# Tuning an antibody Fv against an acyltransferase

Target acyltransferase: MIEDDVVIGPNVTLIGASHKKEDIAKYGKVVTTTKGKITVKKGSWIGAGSIILPNVTIHEGAVVGAGAVVTKDVEPYTIVAGVPARKIGVVK

Starting Fv, numbered sequentially along each chain: VH: QVQLQQSGPGLVKPSGTLSLTCAVSGASDPGDAWGSWVRQSPGRGLEWIGGIVYAGITFYSPSLKSRVTMSVDQPKNQFSLHLTSVTAADTAVYYCARYDDIDSYWGQGTLVTVSS VL: DIQLTQSPSSLSVSVGDRVTITCRASQAILIVLAWYQQKPGKAPKLLLYAGDYLASGVPSRFSGSGSGTDFTLTISSLQPEDFATYYCQHYNKVHFFGGGTKVEIK

Here is the predicted structure of the unmutated complex.
């Protein structure tokens, strides 16, 4: 599920249980699986080329750096980067 | 608690293929076999070989990518390394590893010797 | 490719000493840098990530600093269990390790 006011960069891959083709067309590549949903909360930003694993919630106002692989939930207003994505700071 | 158990032969002939498997247990997201391989030799220290994420998405060390493949067996919760055309320079201790946001989990290590 | 140069390659130190290890990247890597500890016969263990965040269960005598190209691991008061080899790592899509710094008893 992807909320409003989310910015998703190009070539982002969402690996999750998605049944809606409109999400695929709007937000880049989605790999559908039975493993669980991805949730992207409002005001968050997902950088280009990132990969989001199943059962991950990107919380409100979170920022995912370009090229990151997100394996765990990202806390609200938190900046993560790397492979795996780890906290590097907070949104001011 | 996440645990990684390695398996595979410790002796490989020159020009052959090194094959290792890492079984993942105790993960909070069971059924997803993702991780990486790192090797270590006395003259070279730690060397990242590559990583595999869910659904076969792979990243390989540029120096090894022509000889390396990784795969996942999701039903068995295992991921594997294949390194082809091995030489004595590939003799090392091989570790599988799984990183998360605040920690890392490693297999026990497998000494692989490339010898006739 | 990114090269990580650690210095020094080895240290001879005593329990209680302040230890400083440096890691220099060949180009800017922001703060996507981790530190690992490895004891003989054991797998590496994550100590720090993002330059200065402690991994789970790591004692507070370990700290990190730096950004861009120059990073430092500090052990404020060396303990007997801290004799080990320390590696820095850049952990983006392609990972790179430094050459290691062996911290050994004087």
């Amino acid at each position: 599920m992807i909320e409003d006011d989310v910015v998703i960069g190009p070539n982002v891959t969402l690996i999750g249980a998605s049944h809606k083709k409109e999400d695929i067309a709007k937000y880049g590549k989605v790999v559908t699986t039975t493993k669980g949903k991805i949730t992207v909360k409002k005001g968050s930003w997902i950088g280009a080329g990132s990969i989001i694993l199943p059962n991950v919630t990107i919380h409100e106002g979170a920022v995912v750096g370009a090229g990151a692989v997100v394996t765990k939930d990202v806390e609200p207003y938190t900046i993560v980067a790397g492979v795996p994505a780890r906290k590097i700071g907070v949104v001011k | 608690q996440v645990q990684l158990q390695q398996s595979g032969p410790g002796l490989v002939k020159p020009s052959g293929t090194l094959s290792l498997t890492c079984a993942v247990s105790g993960a909070s997201d069971p059924g997803d076999a993702w991780g990486s391989w790192v090797r270590q030799s006395p003259g070279r220290g730690l060397e990242w070989i590559g990583g595999i994420v869910y659904a076969g998405i792979t990243f390989y060390s540029p120096s090894l990518k022509s000889r390396v493949t990784m795969s996942v067996d999701q039903p068995k919760n295992q991921f594997s390394l294949h390194l082809t055309s091995v030489t004595a320079a590939d003799t090392a201790v091989y570790y599988c590893a799984r990183y998360d946001d605040i920690d890392s989990y490693w297999g026990q290590g497998t000494l692989v010797t490339v010898s006739s | 490719d990114i090269q990580l140069t650690q210095s020094p390659s080895s240290l001879s130190v005593s329990v209680g000493d302040r230890v400083t290890i440096t890691c220099r990247a060949s180009q800017a890597i922001l703060i996507v840098l981790a530190w690992y500890q490895q004891k003989p016969g054991k797998a590496p263990k994550l100590l720090l990530y993002a330059g200065d965040y402690l991994a789970s269960g790591v004692p507070s005598r370990f700290s990190g600093s730096g950004s861009g190209t120059d990073f430092t691991l500090t052990i404020s008061s060396l303990q007997p269990e801290d004799f080990a080899t320390y590696y820095c790592q850049h952990y983006n899509k392609v990972h790179f390790f430094g050459g290691g710094t062996k911290v050994e008893i004087k």

Nothing here is measured in a lab: every structure and every effect is a computed prediction.

## Heavy-chain D101S with light-chain N92P

The D101S/N92P variant is predicted to be strongly affinity-reducing. In the parent sequence, heavy-chain D101 in CDR-H3 rests against target K72, while light-chain N92 in CDR-L3 grazes target G67, G82 and V83. The variant has no reliable pose. Proline may distort the backbone next door, where light-chain Y91 hydrogen-bonds to target V83, but either change could be responsible.

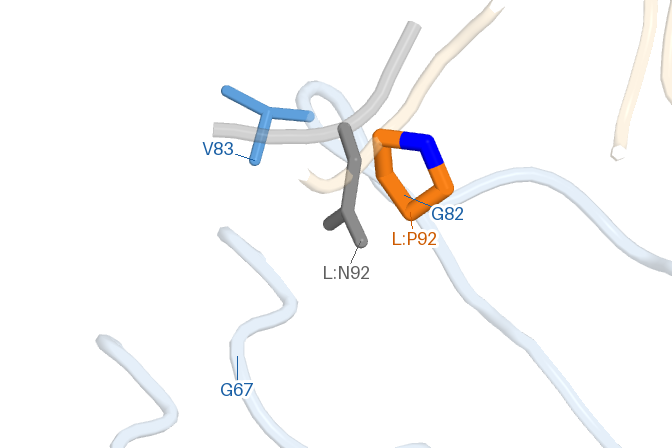
Light-chain N92P laid onto the parent's pose, with the old side chain gray, the new one orange and target G67, G82 and V83 blue. Dashes in these pictures mark polar contacts in a single prediction; the text counts only contacts that most of the models share.

## Heavy-chain D32S with light-chain I31M/A50H/K93L

In short, the prediction is a large setback. Beforehand, light-chain I31 and A50 lie against target I88, light-chain K93 meets target G67, and heavy-chain D32 has no steady partner. No dependable pose emerges afterwards, so crowding of target I88 by the larger histidine is only one possible explanation.

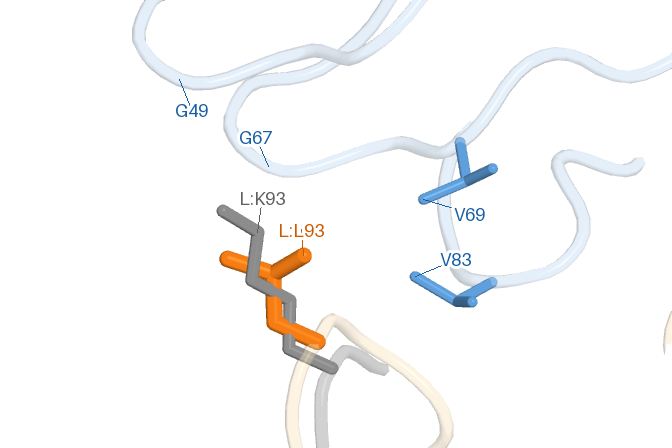
Light-chain K93L beside target G49, G67, V69 and V83.

## Heavy-chain G31L/D32E/Y54F with light-chain I31P

The modelled interface is plausibly as stable as before. Previously unengaged CDR-H1 positions find partners: heavy-chain L31 leans on target K35, and heavy-chain E32 hydrogen-bonds to target N55. Heavy-chain F54 loses the tyrosine's contact with target I15, which heavy-chain A55 picks up. Light-chain P31 keeps the contact with target I88. Gains and losses may simply cancel.

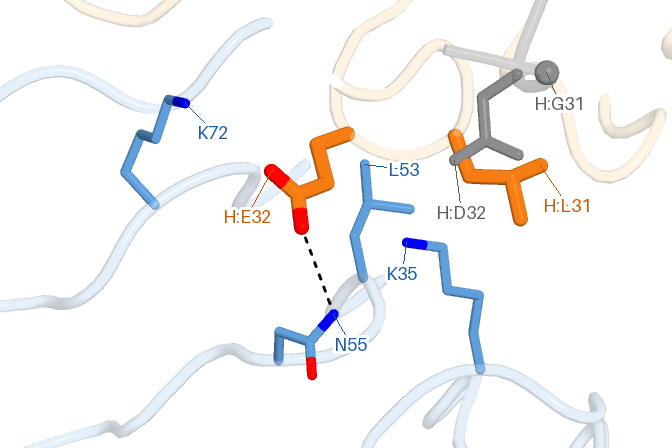
Heavy-chain G31L/D32E near target K35, L53, N55 and K72, with the old binder laid onto the new pose.

## Heavy-chain V53I

For predicted binding, V53I gives parity with the parent sequence. This CDR-H2 valine only brushes target V69, whereas the larger isoleucine packs against target I51 and V69. Heavy-chain W34 also reaches target V83. The hydrophobic match looks sensible, but the extra contact brings no clear benefit, and the change is not kept.

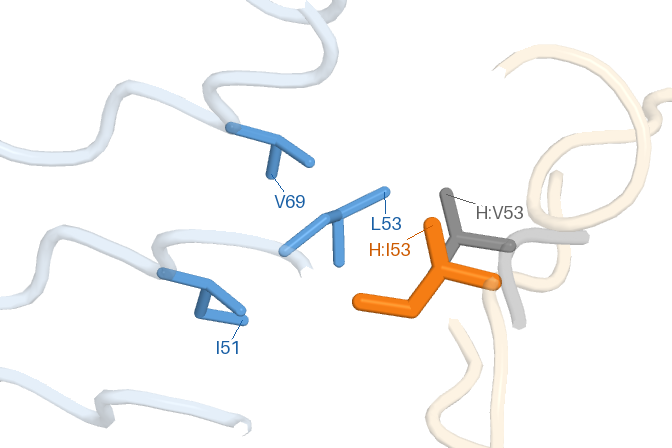
Heavy-chain V53I with target I51, L53 and V69.

## Light-chain Y91T

In the Y91T variant, recognition of the target is predicted to be poorer. Light-chain Y91 packs against target G82 and R86 and forms a backbone-to-backbone hydrogen bond with target V83. Threonine yields no trustworthy pose. Since this change stands alone, the tyrosine side chain appears to matter, probably because a short, branched residue cannot cover the same surface.

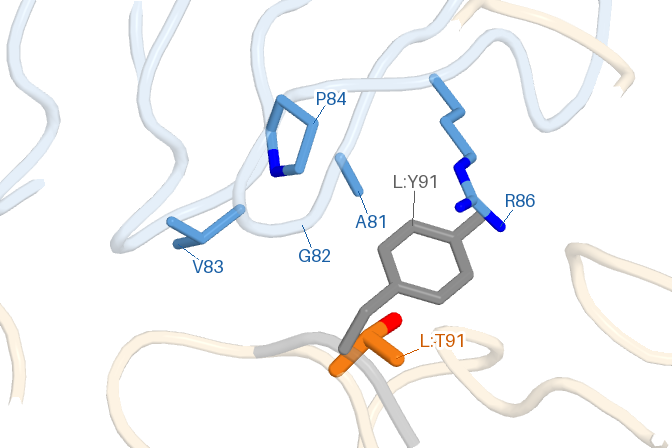
Light-chain Y91T facing target A81, G82, V83, P84 and R86.

## Light-chain Y49K/K93T

This pair is classed as affinity-reducing in the prediction. Light-chain framework position 49 still touches target R86, but lysine puts a positive charge beside arginine. Light-chain T93 only skims target G67 and V83, where the longer lysine sits against G67. Repulsion, lost reach or both could explain the result, despite new packing of heavy-chain W34 on target V83 and P84.

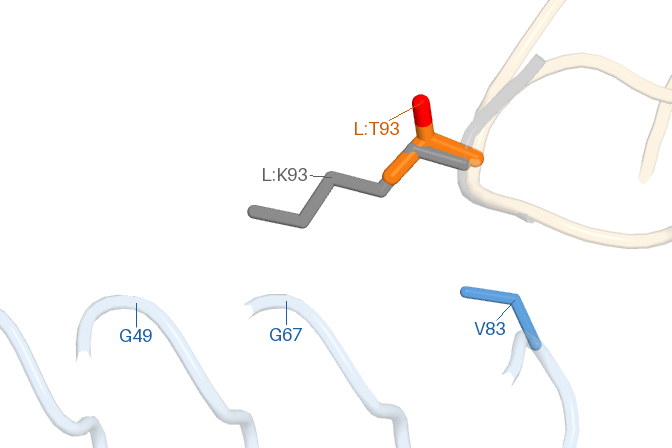
Light-chain K93T near target G49, G67 and V83.

## Heavy-chain D101P with light-chain Y53W

The computed verdict on D101P/Y53W is neutral. Heavy-chain P101 stays against target K72 and adds a backbone hydrogen bond to target R86, while light-chain W53 lies on target K87 as the tyrosine does. However, heavy-chain R98 now sits near target K72, and those like charges may offset any gain.

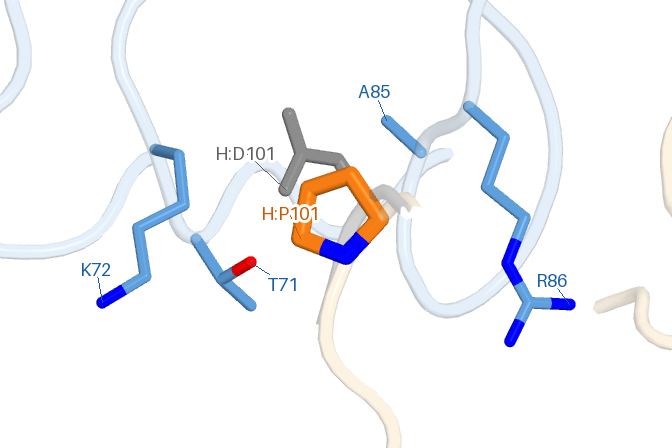
Heavy-chain D101P among target T71, K72, A85 and R86.

## Heavy-chain P30G

After P30G, the interface is expected to be about equally stable. The CDR-H1 proline has no lasting target contact, whereas the more flexible glycine makes a backbone hydrogen bond to target K35. Heavy-chain W34 and A55 also meet target V83 and I15, respectively. The cost of ordering a looser loop may absorb these gains.

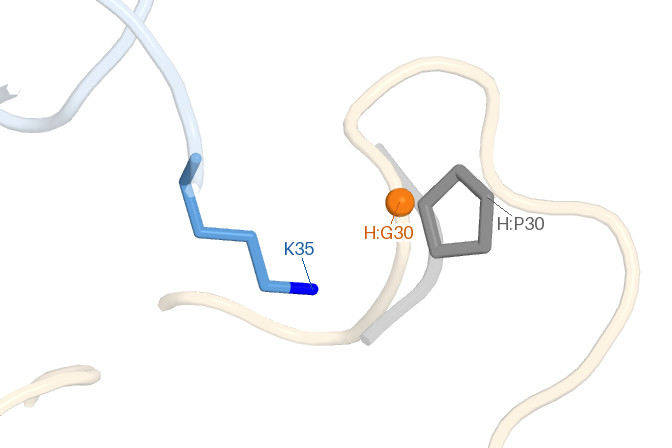
Heavy-chain P30G next to target K35.

## Light-chain Y91M/K93L

Predicted binding shows a large loss relative to the parent sequence. The changes remove the ring lying on target G82 and R86 and the lysine lying on target G67, and the variant cannot be placed with confidence. Hydrophobicity alone seems a poor substitute in this part of CDR-L3, though the two effects cannot be separated.

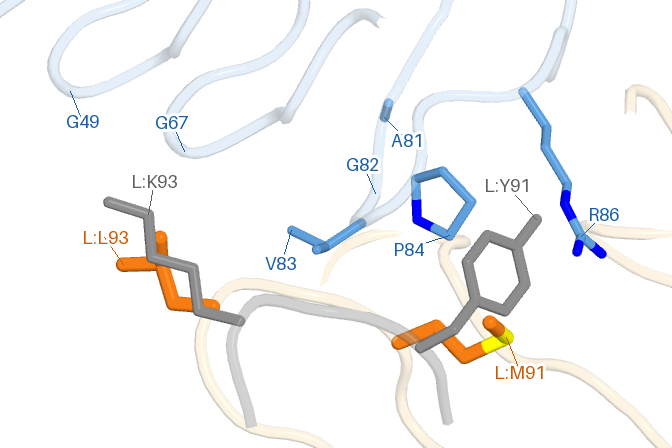
Light-chain Y91M/K93L with target G67, G82, V83 and R86.

## Heavy-chain D32K/G56D with light-chain N92G/K93Q

Here recognition of the target is predicted to be better, and this variant becomes the parent sequence. Light-chain Q93 keeps the packing on target G67, hydrogen-bonds to its backbone and reaches target V83. An amide suits a glycine site, where backbone provides the only polar partners.

Light-chain G92 retains just a slight touch on target V83, while heavy-chain W34 settles on target V83 and P84. Heavy-chain K32 now grazes target L53, P54, N55 and T71, and heavy-chain position 56 remains unengaged. Glutamine is an appealing explanation, but it is not tested alone.

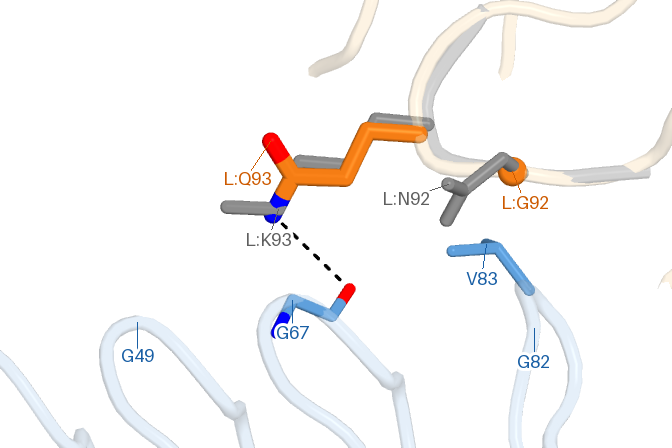
Light-chain N92G/K93Q beside target G49, G67, G82 and V83.

## Heavy-chain Y99E

Y99E is predicted to be affinity-enhancing and is carried forward. Glutamate preserves the tyrosine's packing on target P84 and adds a salt bridge to target R86. Nearby in CDR-H3, heavy-chain D100 gains a backbone hydrogen bond to that arginine, while heavy-chain D101 loses a salt bridge to target K72. An acidic side chain plausibly suits this basic patch.

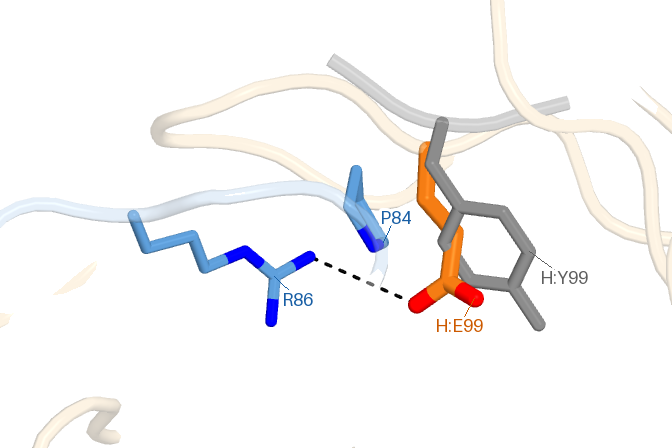
Heavy-chain Y99E with target P84 and R86.

## Heavy-chain W34L with light-chain I31R

W34L/I31R amounts to a predicted improvement, and both changes join the parent sequence. Heavy-chain L34 covers target V83 and P84 with less bulk than tryptophan. Light-chain R31 keeps isoleucine's packing on target I88 and adds a hydrogen bond to its backbone, a good use for a long side chain with a polar tip.

Elsewhere, heavy-chain K32 hydrogen-bonds to the backbone of target P54, heavy-chain F59 reaches target V83, and heavy-chain D101 recovers its salt bridge with target K72. Heavy-chain E99 loses its bridge to target R86. The benefit may come from either change or from this wider resettling.

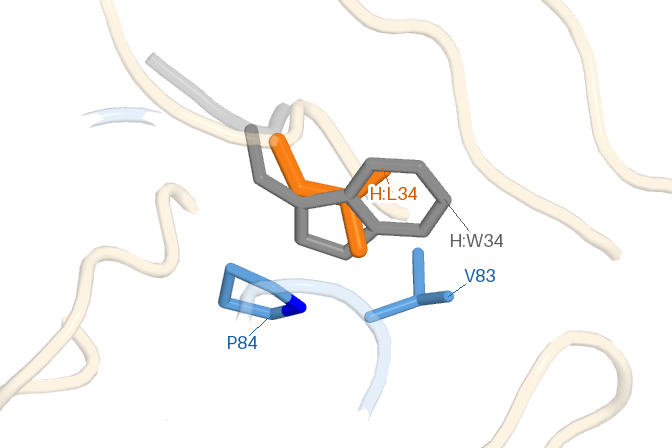
Heavy-chain W34L against target V83 and P84.

## Heavy-chain D101G/D103K with light-chain Y91N/Q93M

The modelled interface is plausibly less stable. Heavy-chain G101 trades the salt bridge with target K72 for a backbone hydrogen bond to target R86, while heavy-chain K103 loses the aspartate's backbone bond to that arginine. Light-chain N91 keeps the backbone bond with target V83 and bonds to the backbone of target P84, but gives up the ring's packing. Light-chain M93 touches target G67 without glutamine's hydrogen bond. These losses seem to outweigh a restored bridge between heavy-chain E99 and target R86.

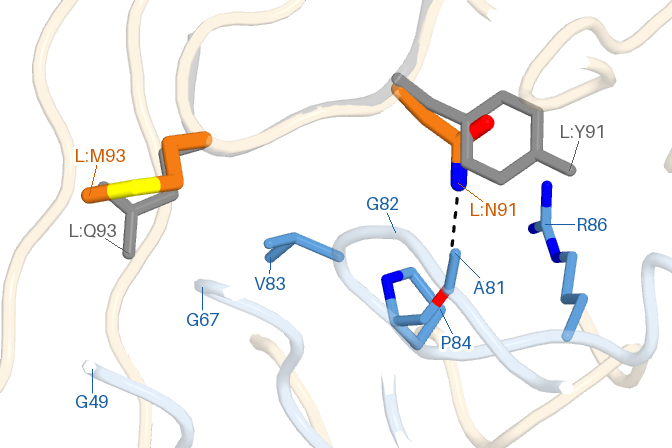
Light-chain Y91N/Q93M near target G67, G82, V83, P84 and R86.

## Heavy-chain K32Y/V53M/I57F with light-chain A50Q

The result for computed binding is a loss against the parent sequence. Heavy-chain Y32 rests on target K35 and P54 but lacks lysine's hydrogen bond to the latter's backbone. Heavy-chain M53 stays on target L53 and V69, and heavy-chain F57 keeps target I51 while adding I15. Light-chain Q50 loses alanine's contact with target I88, suggesting that a small residue fits better there, though no single change can be blamed.

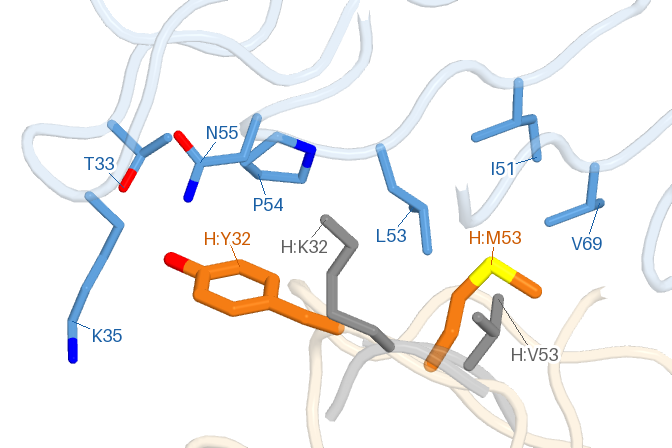
Heavy-chain K32Y/V53M among target K35, I51, L53, P54 and V69.

## Heavy-chain V53I on the updated parent sequence

With V53I, predicted recognition is intact but no better, so valine stays. In this background it already packs against target L53 and V69, and isoleucine does the same, apparently with little left to add. Heavy-chain D100 loses a salt bridge to target K72 without an evident penalty.

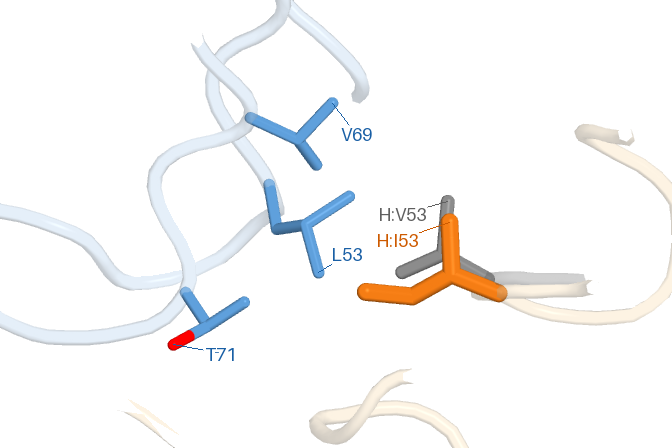
Heavy-chain V53I beside target L53, V69 and T71.

## Heavy-chain G31D with light-chain V32I

G31D/V32I is predicted to be affinity-neutral and is not kept. Heavy-chain D31, like the glycine, hardly reaches target L53. Light-chain I32 extends valine's contact with target A81 to G82, and heavy-chain K32 gains a hydrogen bond to the backbone of target N55. The contacts do not explain why these additions make no difference.

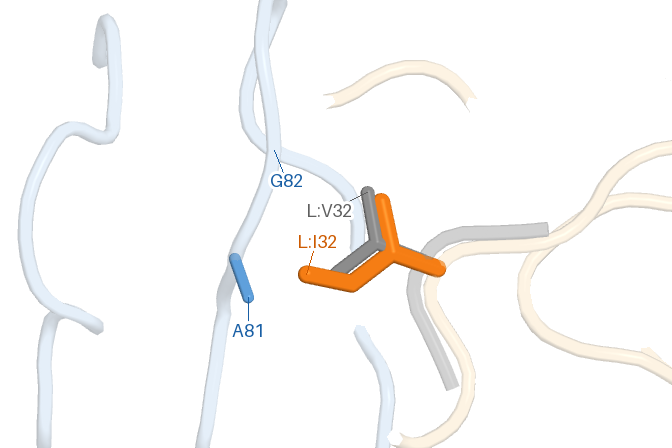
Light-chain V32I with target A81 and G82.

## The best design and what the target wants

The best design carries heavy-chain D32K/W34L/G56D/Y99E and light-chain I31R/N92G/K93Q. It is predicted to bind far better than the starting Fv, with a confidently modelled interface.

Final sequence: VH: QVQLQQSGPGLVKPSGTLSLTCAVSGASDPGKALGSWVRQSPGRGLEWIGGIVYADITFYSPSLKSRVTMSVDQPKNQFSLHLTSVTAADTAVYYCAREDDIDSYWGQGTLVTVSS VL: DIQLTQSPSSLSVSVGDRVTITCRASQAILRVLAWYQQKPGKAPKLLLYAGDYLASGVPSRFSGSGSGTDFTLTISSLQPEDFATYYCQHYGQVHFFGGGTKVEIK

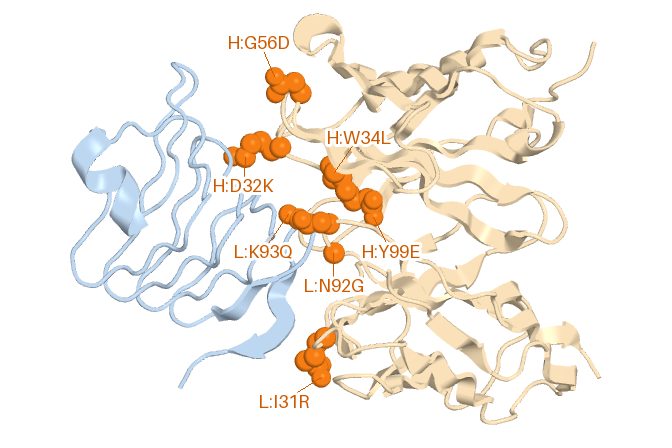
The whole final complex, with the target pale blue, the binder pale orange and side chains that differ from the start as orange spheres.

The predictions favor a binder built around the target stretch from A81 to I88. Light-chain 91 is best left as tyrosine, covering target G82 and R86, with light-chain H95 bonding to the backbone of target V83. Side chains that both pack and hydrogen-bond to backbone feature in the gains: glutamine at light-chain 93 for target G67, and arginine at light-chain 31 for target I88.

On the heavy chain, they favor an acidic CDR-H3 at positions 99, 100, 101 and 103, facing target K72 and R86, with Y99E the only gain isolated to one change. Heavy-chain L34, V53, Y54, I57 and F59 provide hydrophobic cover for target I15, I51, L53, V69, V83 and P84, while heavy-chain K32 donates a hydrogen bond to the backbone of target P54.

The clearest thing to avoid is replacing light-chain Y91. On weaker evidence from combined changes, the predictions also disfavor light-chain proline at 92, lysine at 49, larger residues at 50, and leucine, methionine or threonine at 93. Extra contact alone is a poor guide, since several variants add it without improving predicted binding.